Biochemist: The target is a DUF192 domain-containing protein from Pseudidiomarina: MKQGRFILYHNNHCLWNDVLVMESFPQRLLGMLHQSGIPRQRAYWFPRCSAIHSWGMRFAIDVVGLNKQQQIVAVHRNIQPGRVIHIPAAASVIECEAGYPLPLESWQGFNLQFIQKEVTYG

The starting minibinder is: MEEYELPNMEVEFYDEDGKEKIVKDVKGRFIINLEDEEDPYQEARFEVDGKKYVFREDADGSADIYLDEDDQ

Predicted complex (target, then binder):
Amino acid sequence: MKQGRFILYHNNHCLWNDVLVMESFPQRLLGMLHQSGIPRQRAYWFPRCSAIHSWGMRFAIDVVGLNKQQQIVAVHRNIQPGRVIHIPAAASVIECEAGYPLPLESWQGFNLQFIQKEVTYG
Amino acid sequence: MEEYELPNMEVEFYDEDGKEKIVKDVKGRFIINLEDEEDPYQEARFEVDGKKYVFREDADGSADIYLDEDDQ
Repeated sequence: MKQGRFILYHNNHCLWNDVLVMESFPQRLLGMLHQSGIPRQRAYWFPRCSAIHSWGMRFAIDVVGLNKQQQIVAVHRNIQPGRVIHIPAAASVIECEAGYPLPLESWQGFNLQFIQKEVTYG
Repeated sequence: MEEYELPNMEVEFYDEDGKEKIVKDVKGRFIINLEDEEDPYQEARFEVDGKKYVFREDADGSADIYLDEDDQ
């Protein structure tokens, strides 16, 4: 499972330092349904995604939609459990802590860059 | 295969004409199928304004909402 951080491309500001890339359905199912919340530095990135559901979740989330160029095209705040949300402009989706403290809406149109963590064997 | 009835879904989506719909207390079905390790999927099926819609997440993790053309 890929892990890394998301930054704003133009100034290297880090939005989330602990991003998990959810590339398959079983990973998505197991990773979210048993948690009691998302830590502030944690985000879940769902590639190839234009819709999300929160059925079975026990906490609220904030959601960011990215287009194919990884530009922010949508921000949905405080999504409660039991929701299904369509984001047709998105090619991928980030889910994070509800009430995320940074001004995501002001950054619509800005490019995000995923920086994968280096794997060290030794 | 597991199926669940969801009596109080809240859905926010764009219909086939691009019109935003936000609807509370929607009845639907949630389906999780893990029987084939090579083709797992999940779905939420719901009805708004007499039309049937599907949220679908496929094995490669892709997910979208669309009008269910087979039941229209």

Structural biologist: All structures and outcomes here are computed predictions, untested by experiment.

Biochemist: How would you characterise the effect of E12D in the binder?

Structural biologist: Predicted binding is essentially unchanged, so the starting design stays. The shorter aspartate loses the salt bridge to target R83 and the packing against I85, but keeps the backbone hydrogen bonds to V84 and H86. That strand pairing may matter more than the side chain.

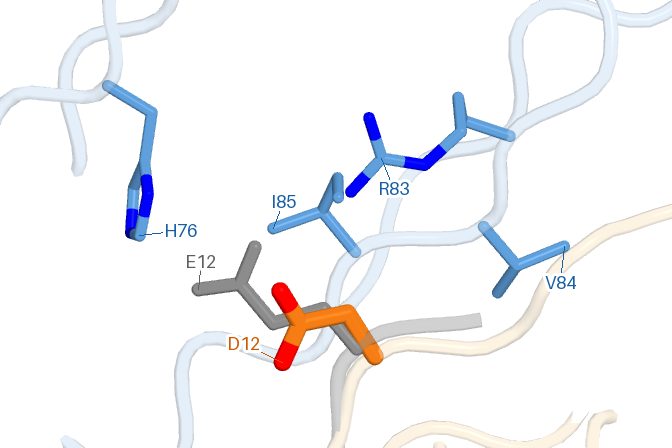
E12D near target R83, V84 and I85, with the old side chain gray, the new one orange and target residues blue. Here and below, any dashes link polar atoms that lie close in one sampled model; only those that persist from model to model count as bonds in the text.

Biochemist: Say we put in F46H+D58E. Gain, loss or no real change?

Structural biologist: A predicted loss. Binder F46 only grazes target V84, and binder D58 only grazes target F25. The mutant cannot be placed reliably on the target, so the contacts offer no explanation.

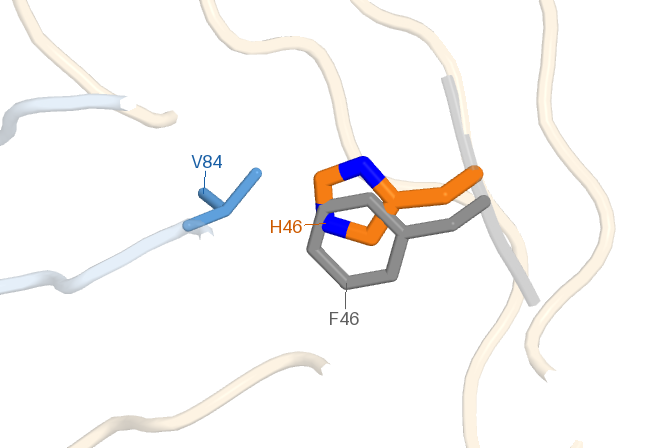
F46H beside target V84.

Biochemist: Does L34I+Y41D strengthen or weaken the complex?

Structural biologist: It weakens it, in the prediction. Beforehand, binder L34 rests against target F25, which binder Y41 just brushes. Afterwards the binding arrangement is uncertain, and neither change can be singled out.

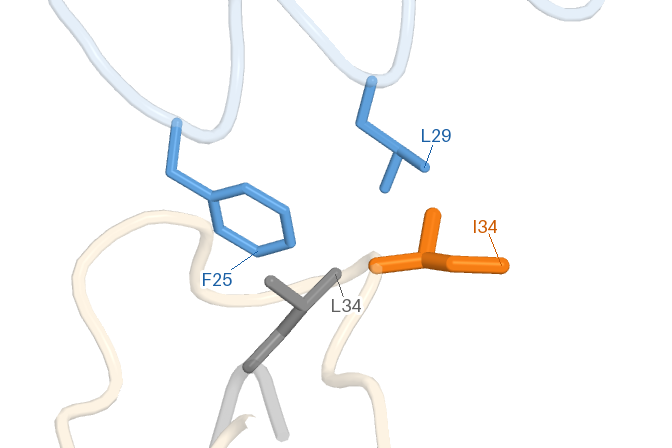
L34I, overlaid on the earlier design's pose, near target F25 and L29.

Biochemist: How does V11A+F55L compare with the best design so far?

Structural biologist: Its predicted affinity is a close match, so it is not kept. Binder position 11 still skims target V84, and leucine covers the same target patch as phenylalanine: A51, I52, H53 and V84. Binder F46 and D64 gain contacts with target V84 and S50, while binder E12 and Q42 lose theirs with target I85 and H53, perhaps an even trade.

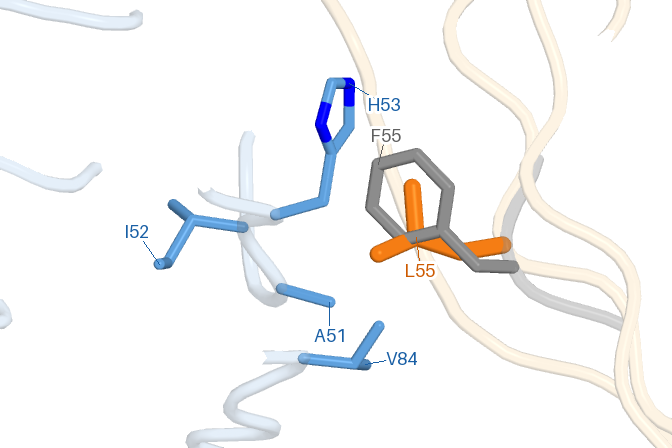
F55L among target A51, I52, H53 and V84.

Biochemist: What is the binding outcome of E57Q?

Structural biologist: Predicted binding improves, making this the best design so far. Glutamine keeps glutamate's packing against target F25 and adds a hydrogen bond to target R28. A neutral amide may be easier to accommodate than a charge beside that aromatic ring.

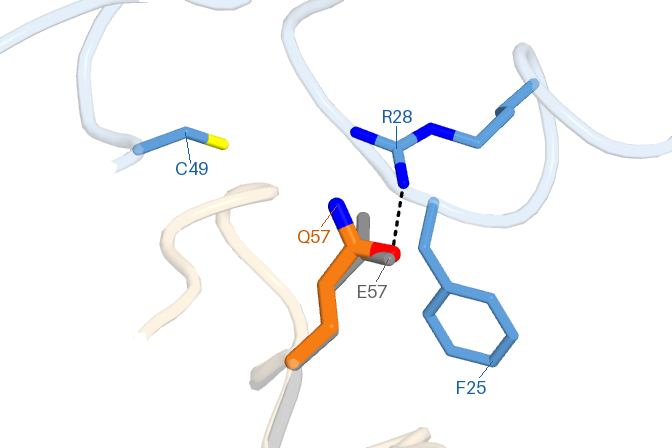
E57Q with target F25, R28 and C49.

Biochemist: Suppose we add F55Y. Gain, loss or neither?

Structural biologist: No real change is predicted, so F55 stays. Tyrosine still lies against target A51, I52 and H53, but no longer V84. Binder G61 gains a backbone hydrogen bond to target R28, while binder D60 loses a salt bridge to target R48. The hydroxyl seems to bring no net benefit.

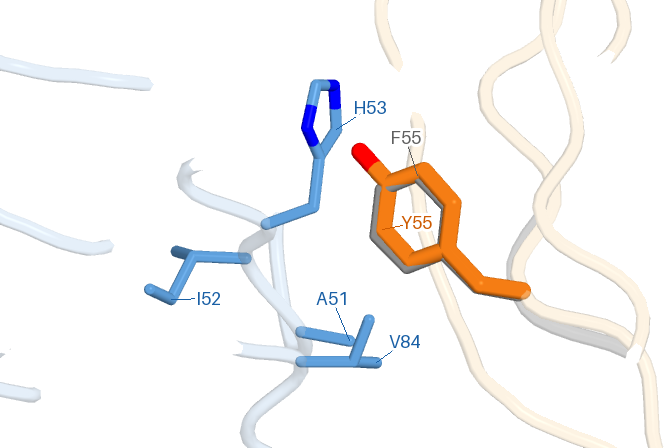
F55Y with target A51, I52, H53 and V84.

Biochemist: Is the complex stronger or weaker with Q42I+I65V?

Structural biologist: Neither, as modelled, and the pair is set aside. Isoleucine at binder position 42 still meets target F25 but, lacking an amide, loses the hydrogen bond to H53, along with the packing there. The smaller valine at 65 keeps target H86 and lets go of A51 and V84.

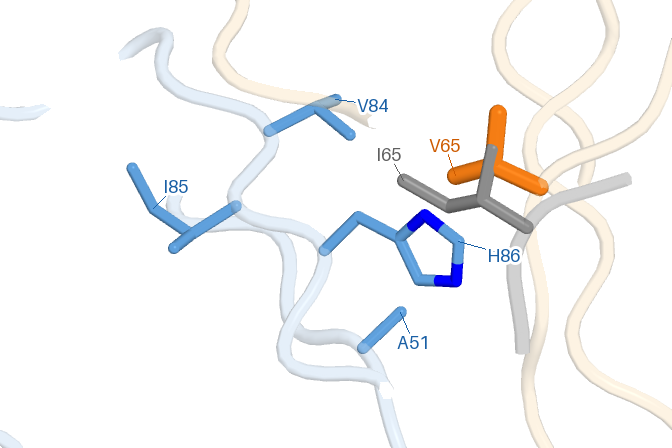
I65V near target A51, V84 and H86.

Biochemist: How does Y41M measure up against the best design so far?

Structural biologist: About level in predicted affinity, so Y41 stays. Either side chain hardly reaches target F25, which suggests a peripheral position. Binder P40 also loses its contact with that ring, at no evident cost.

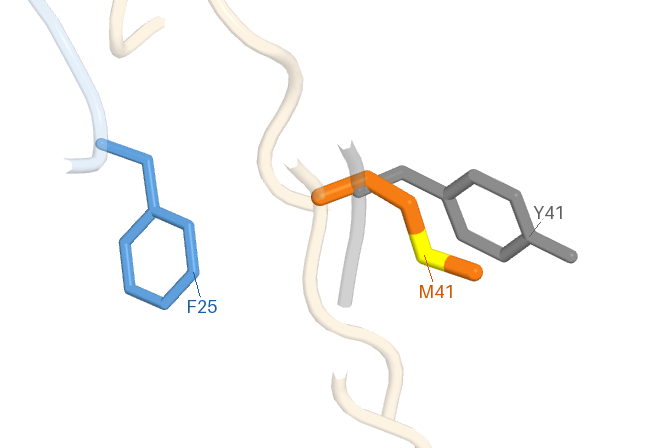
Y41M beside target F25.

Biochemist: Characterise the outcome of E2K+M9L.

Structural biologist: Improved binding is predicted, and both changes carry forward. Binder position 2 makes no lasting target contact with either charge, and leucine at 9 sits against target V84 as methionine does. The less flexible leucine might fit there more readily, but the contacts do not explain the gain or show which change supplies it.

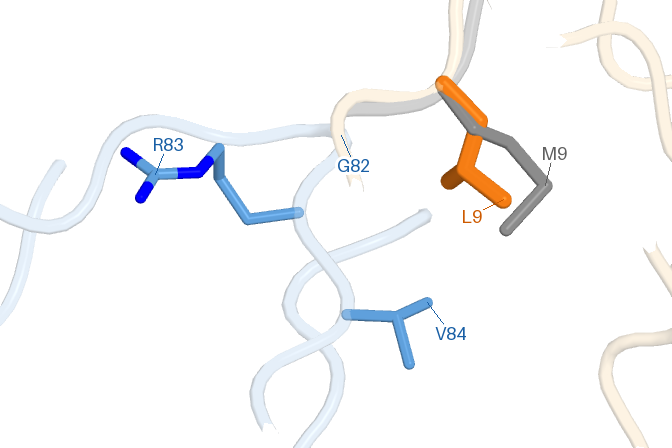
M9L near target G82, R83 and V84.

Biochemist: Say we engineer in F30L+Y41W. Gain, loss or no real change?

Structural biologist: No real change in computed binding, so neither is adopted. Binder F30 spans target H53 and W55, whereas leucine reaches only W55, and tryptophan at 41 stays at the fringe of target F25. Binder Q42 stops packing against target H53 while binder V11 settles against target V84, which may compensate.

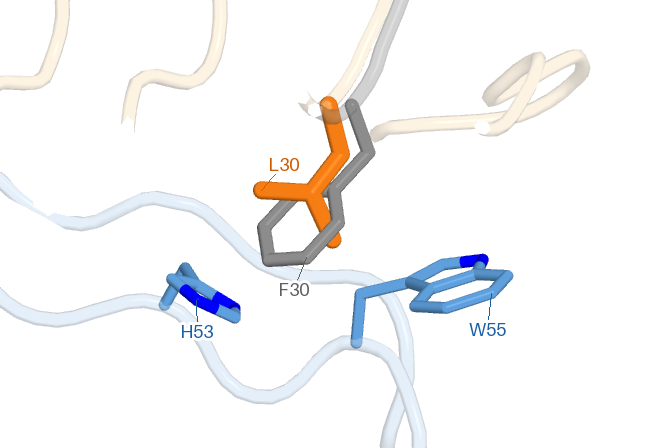
F30L with target H53 and W55.

Biochemist: Does I65V by itself strengthen or weaken the complex?

Structural biologist: It strengthens the modelled complex and joins the best design so far. Valine again keeps target H86 and gives up A51 and V84, while binder L9 now also lies against target R83. A smaller side chain may let the surfaces settle together. Q42I may have masked that benefit earlier, although that mutant also lacks E2K+M9L.

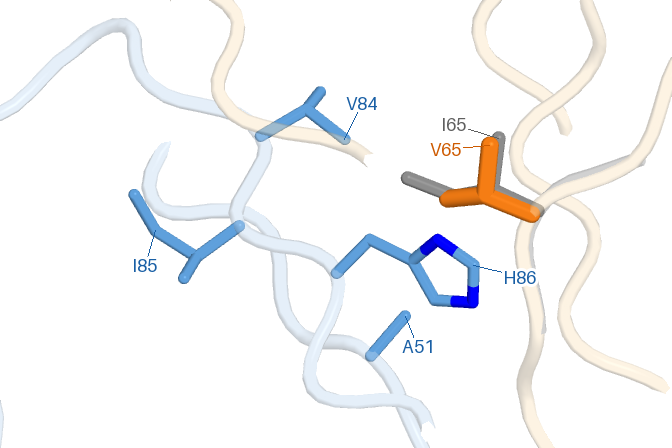
I65V with target A51, V84, I85 and H86.

Biochemist: How does L34M compare in affinity?

Structural biologist: It is predicted to match the best design so far, so L34 stays. Both side chains lean on target F25 from a binder loop, suggesting that either hydrophobic shape can cover the ring.

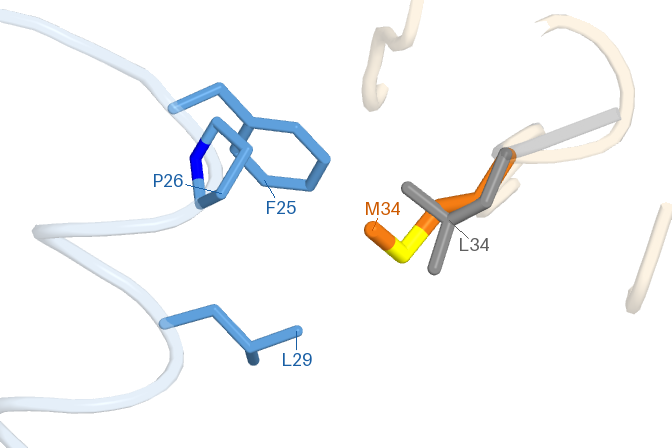
L34M near target F25, P26 and L29.

Biochemist: What does L6Y+L34I do to binding?

Structural biologist: It impairs predicted binding. Tyrosine keeps leucine's contact with target W55 and extends to G82, while isoleucine at 34 still meets target F25. Binder F30 loses target H53, so the larger ring may shift the nearby packing. L34I is now in two weaker mutants, but never alone, so the blame is unsettled.

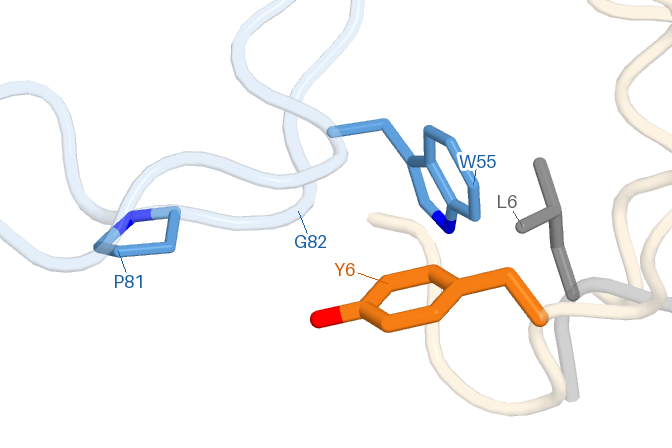
L6Y near target W55, P81 and G82.

Biochemist: And if we introduce L6K, is it a gain, a loss or neither?

Structural biologist: A computed loss. Like tyrosine, lysine touches target W55 and G82, and binder F30 again loses target H53. I infer that compact, nonpolar leucine suits this spot better than a longer or more polar side chain.

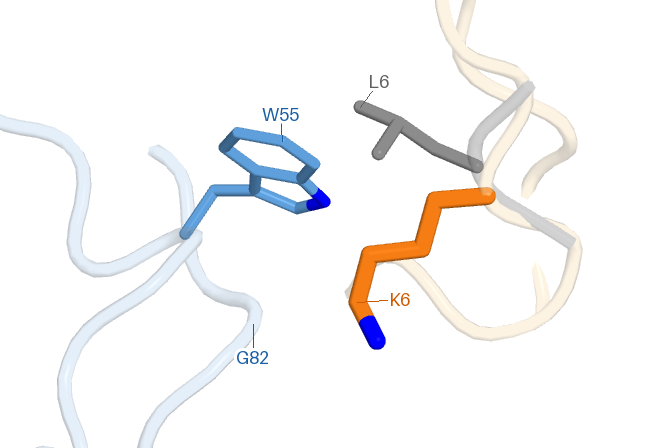
L6K beside target W55 and G82.

Biochemist: Does E12D+A44I tighten or loosen the complex?

Structural biologist: It is expected to tighten it, and both changes are kept. Aspartate preserves the backbone bonds to target V84 and H86 but leaves I85. Binder A44 scarcely reaches target V84, whereas isoleucine presses against both it and H53. Binder I32 gains target F25, while binder Y4 and F30 lose target W55 and H53, respectively. Since E12D alone is neutral in the starting design, space filling by I44 is the likelier cause, though it is not tried separately.

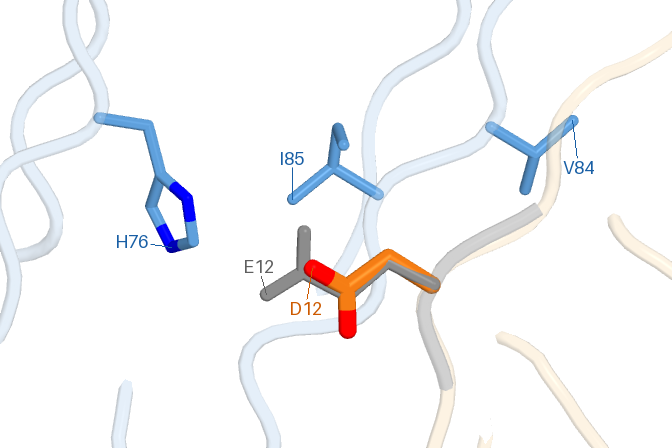
E12D near target H76, V84 and I85.

Biochemist: Where does D25N+P40A stand against the best design so far?

Structural biologist: Roughly equal in predicted affinity, so it is not kept. Binder position 25 has no persistent target contact either way. Alanine at 40 keeps proline's contact with target F25 and adds target P26, which binder L34 now meets too. Extra contact at this edge appears to count for little.

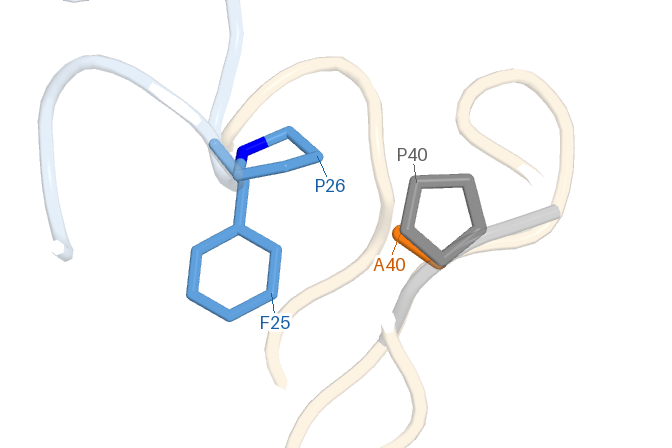
P40A with target F25 and P26.

Biochemist: How would you describe binding with I32L?

Structural biologist: Essentially unchanged in the prediction, so I32 stays. Both isomers rest against target F25, so hydrophobic character seems to matter more here than where the side chain branches.

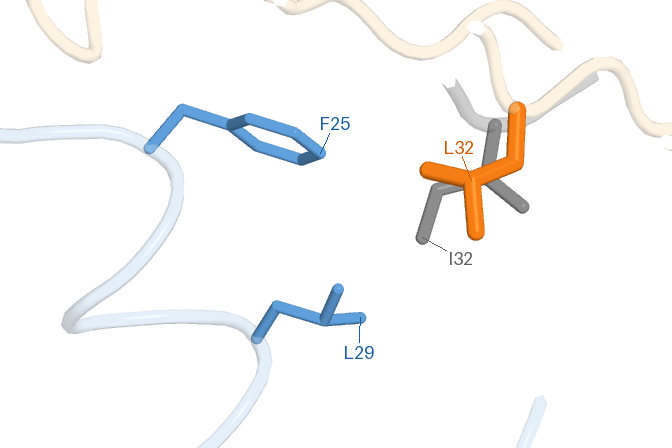
I32L near target F25 and L29.

Biochemist: Say we make D12H+D64Q. Gain, loss or no real change?

Structural biologist: A loss in predicted binding. Histidine keeps the backbone pairing and restores packing against target I85, but glutamine at 64 gives up aspartate's hydrogen bond to target H86 and merely brushes S50 and A51. Binder Y14 also loses its backbone bond to target H86, and binder I32 leaves target F25. Disruption around that target histidine is a plausible cause, though either change could contribute.

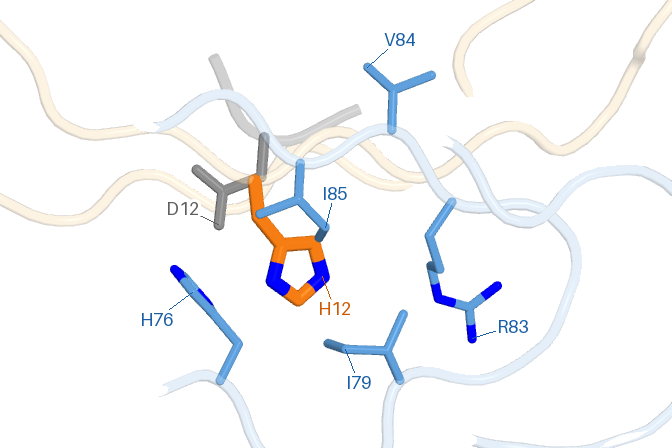
D12H near target H76, I79, R83, V84 and I85.

Biochemist: Does L9K strengthen or weaken the complex?

Structural biologist: It weakens the modelled complex greatly. Leucine lies against target R83 and V84, whereas lysine leaves both for target W55. A positive charge is probably unwelcome beside an arginine and a nonpolar valine, right next to the paired strands.

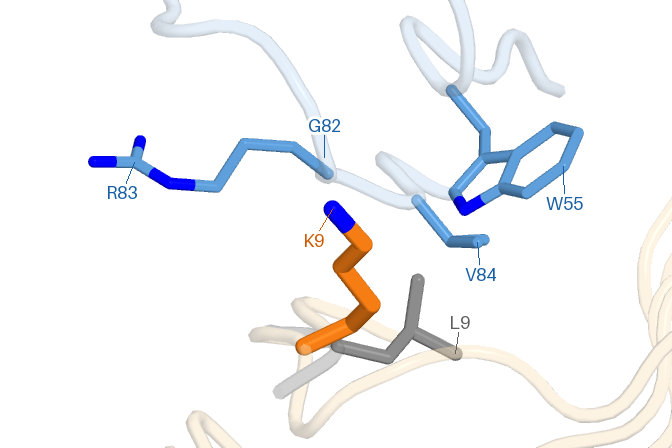
L9K with target W55, G82, R83 and V84.

Biochemist: Which design comes out best overall?

Structural biologist: The one carrying E2K+M9L+E12D+A44I+E57Q+I65V, which has a confidently modelled interface and is predicted to bind far better than the start: MKEYELPNLEVDFYDEDGKEKIVKDVKGRFIINLEDEEDPYQEIRFEVDGKKYVFRQDADGSADVYLDEDDQ

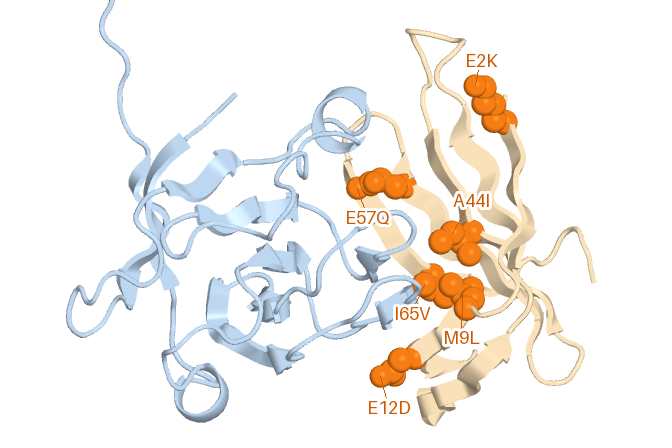
The whole final complex, with the target pale blue, the binder pale orange and side chains that differ from the start as orange spheres.

Biochemist: So what does this target want from a binder?

Structural biologist: The predictions favor a binder strand, residues 10 to 14, whose backbone hydrogen-bonds to target G82, V84 and H86, with binder E10 forming a salt bridge to target R83. Around it they favor well-sized hydrophobic side chains: binder L9 on target R83 and V84, binder I44 and F55 over target H53 and V84, binder L6 and F30 on target W55, and a small valine at 65 against target H86.

Target F25 is covered by binder I32, L34 and P40, where similar nonpolar residues are tolerated, and by position 57, where glutamine is preferred to glutamate. Polar contacts complete the site: binder Q42 with target H53, binder D60 with target R48, binder D64 with target H86, and the backbone of binder A63 with target R48 and S50.

In the binder, the predictions argue most strongly against lysine at 9, and also against lysine at 6. L6Y, L34I, Y41D, F46H, D58E, D12H and D64Q deserve caution, though each fares worse only as part of a pair.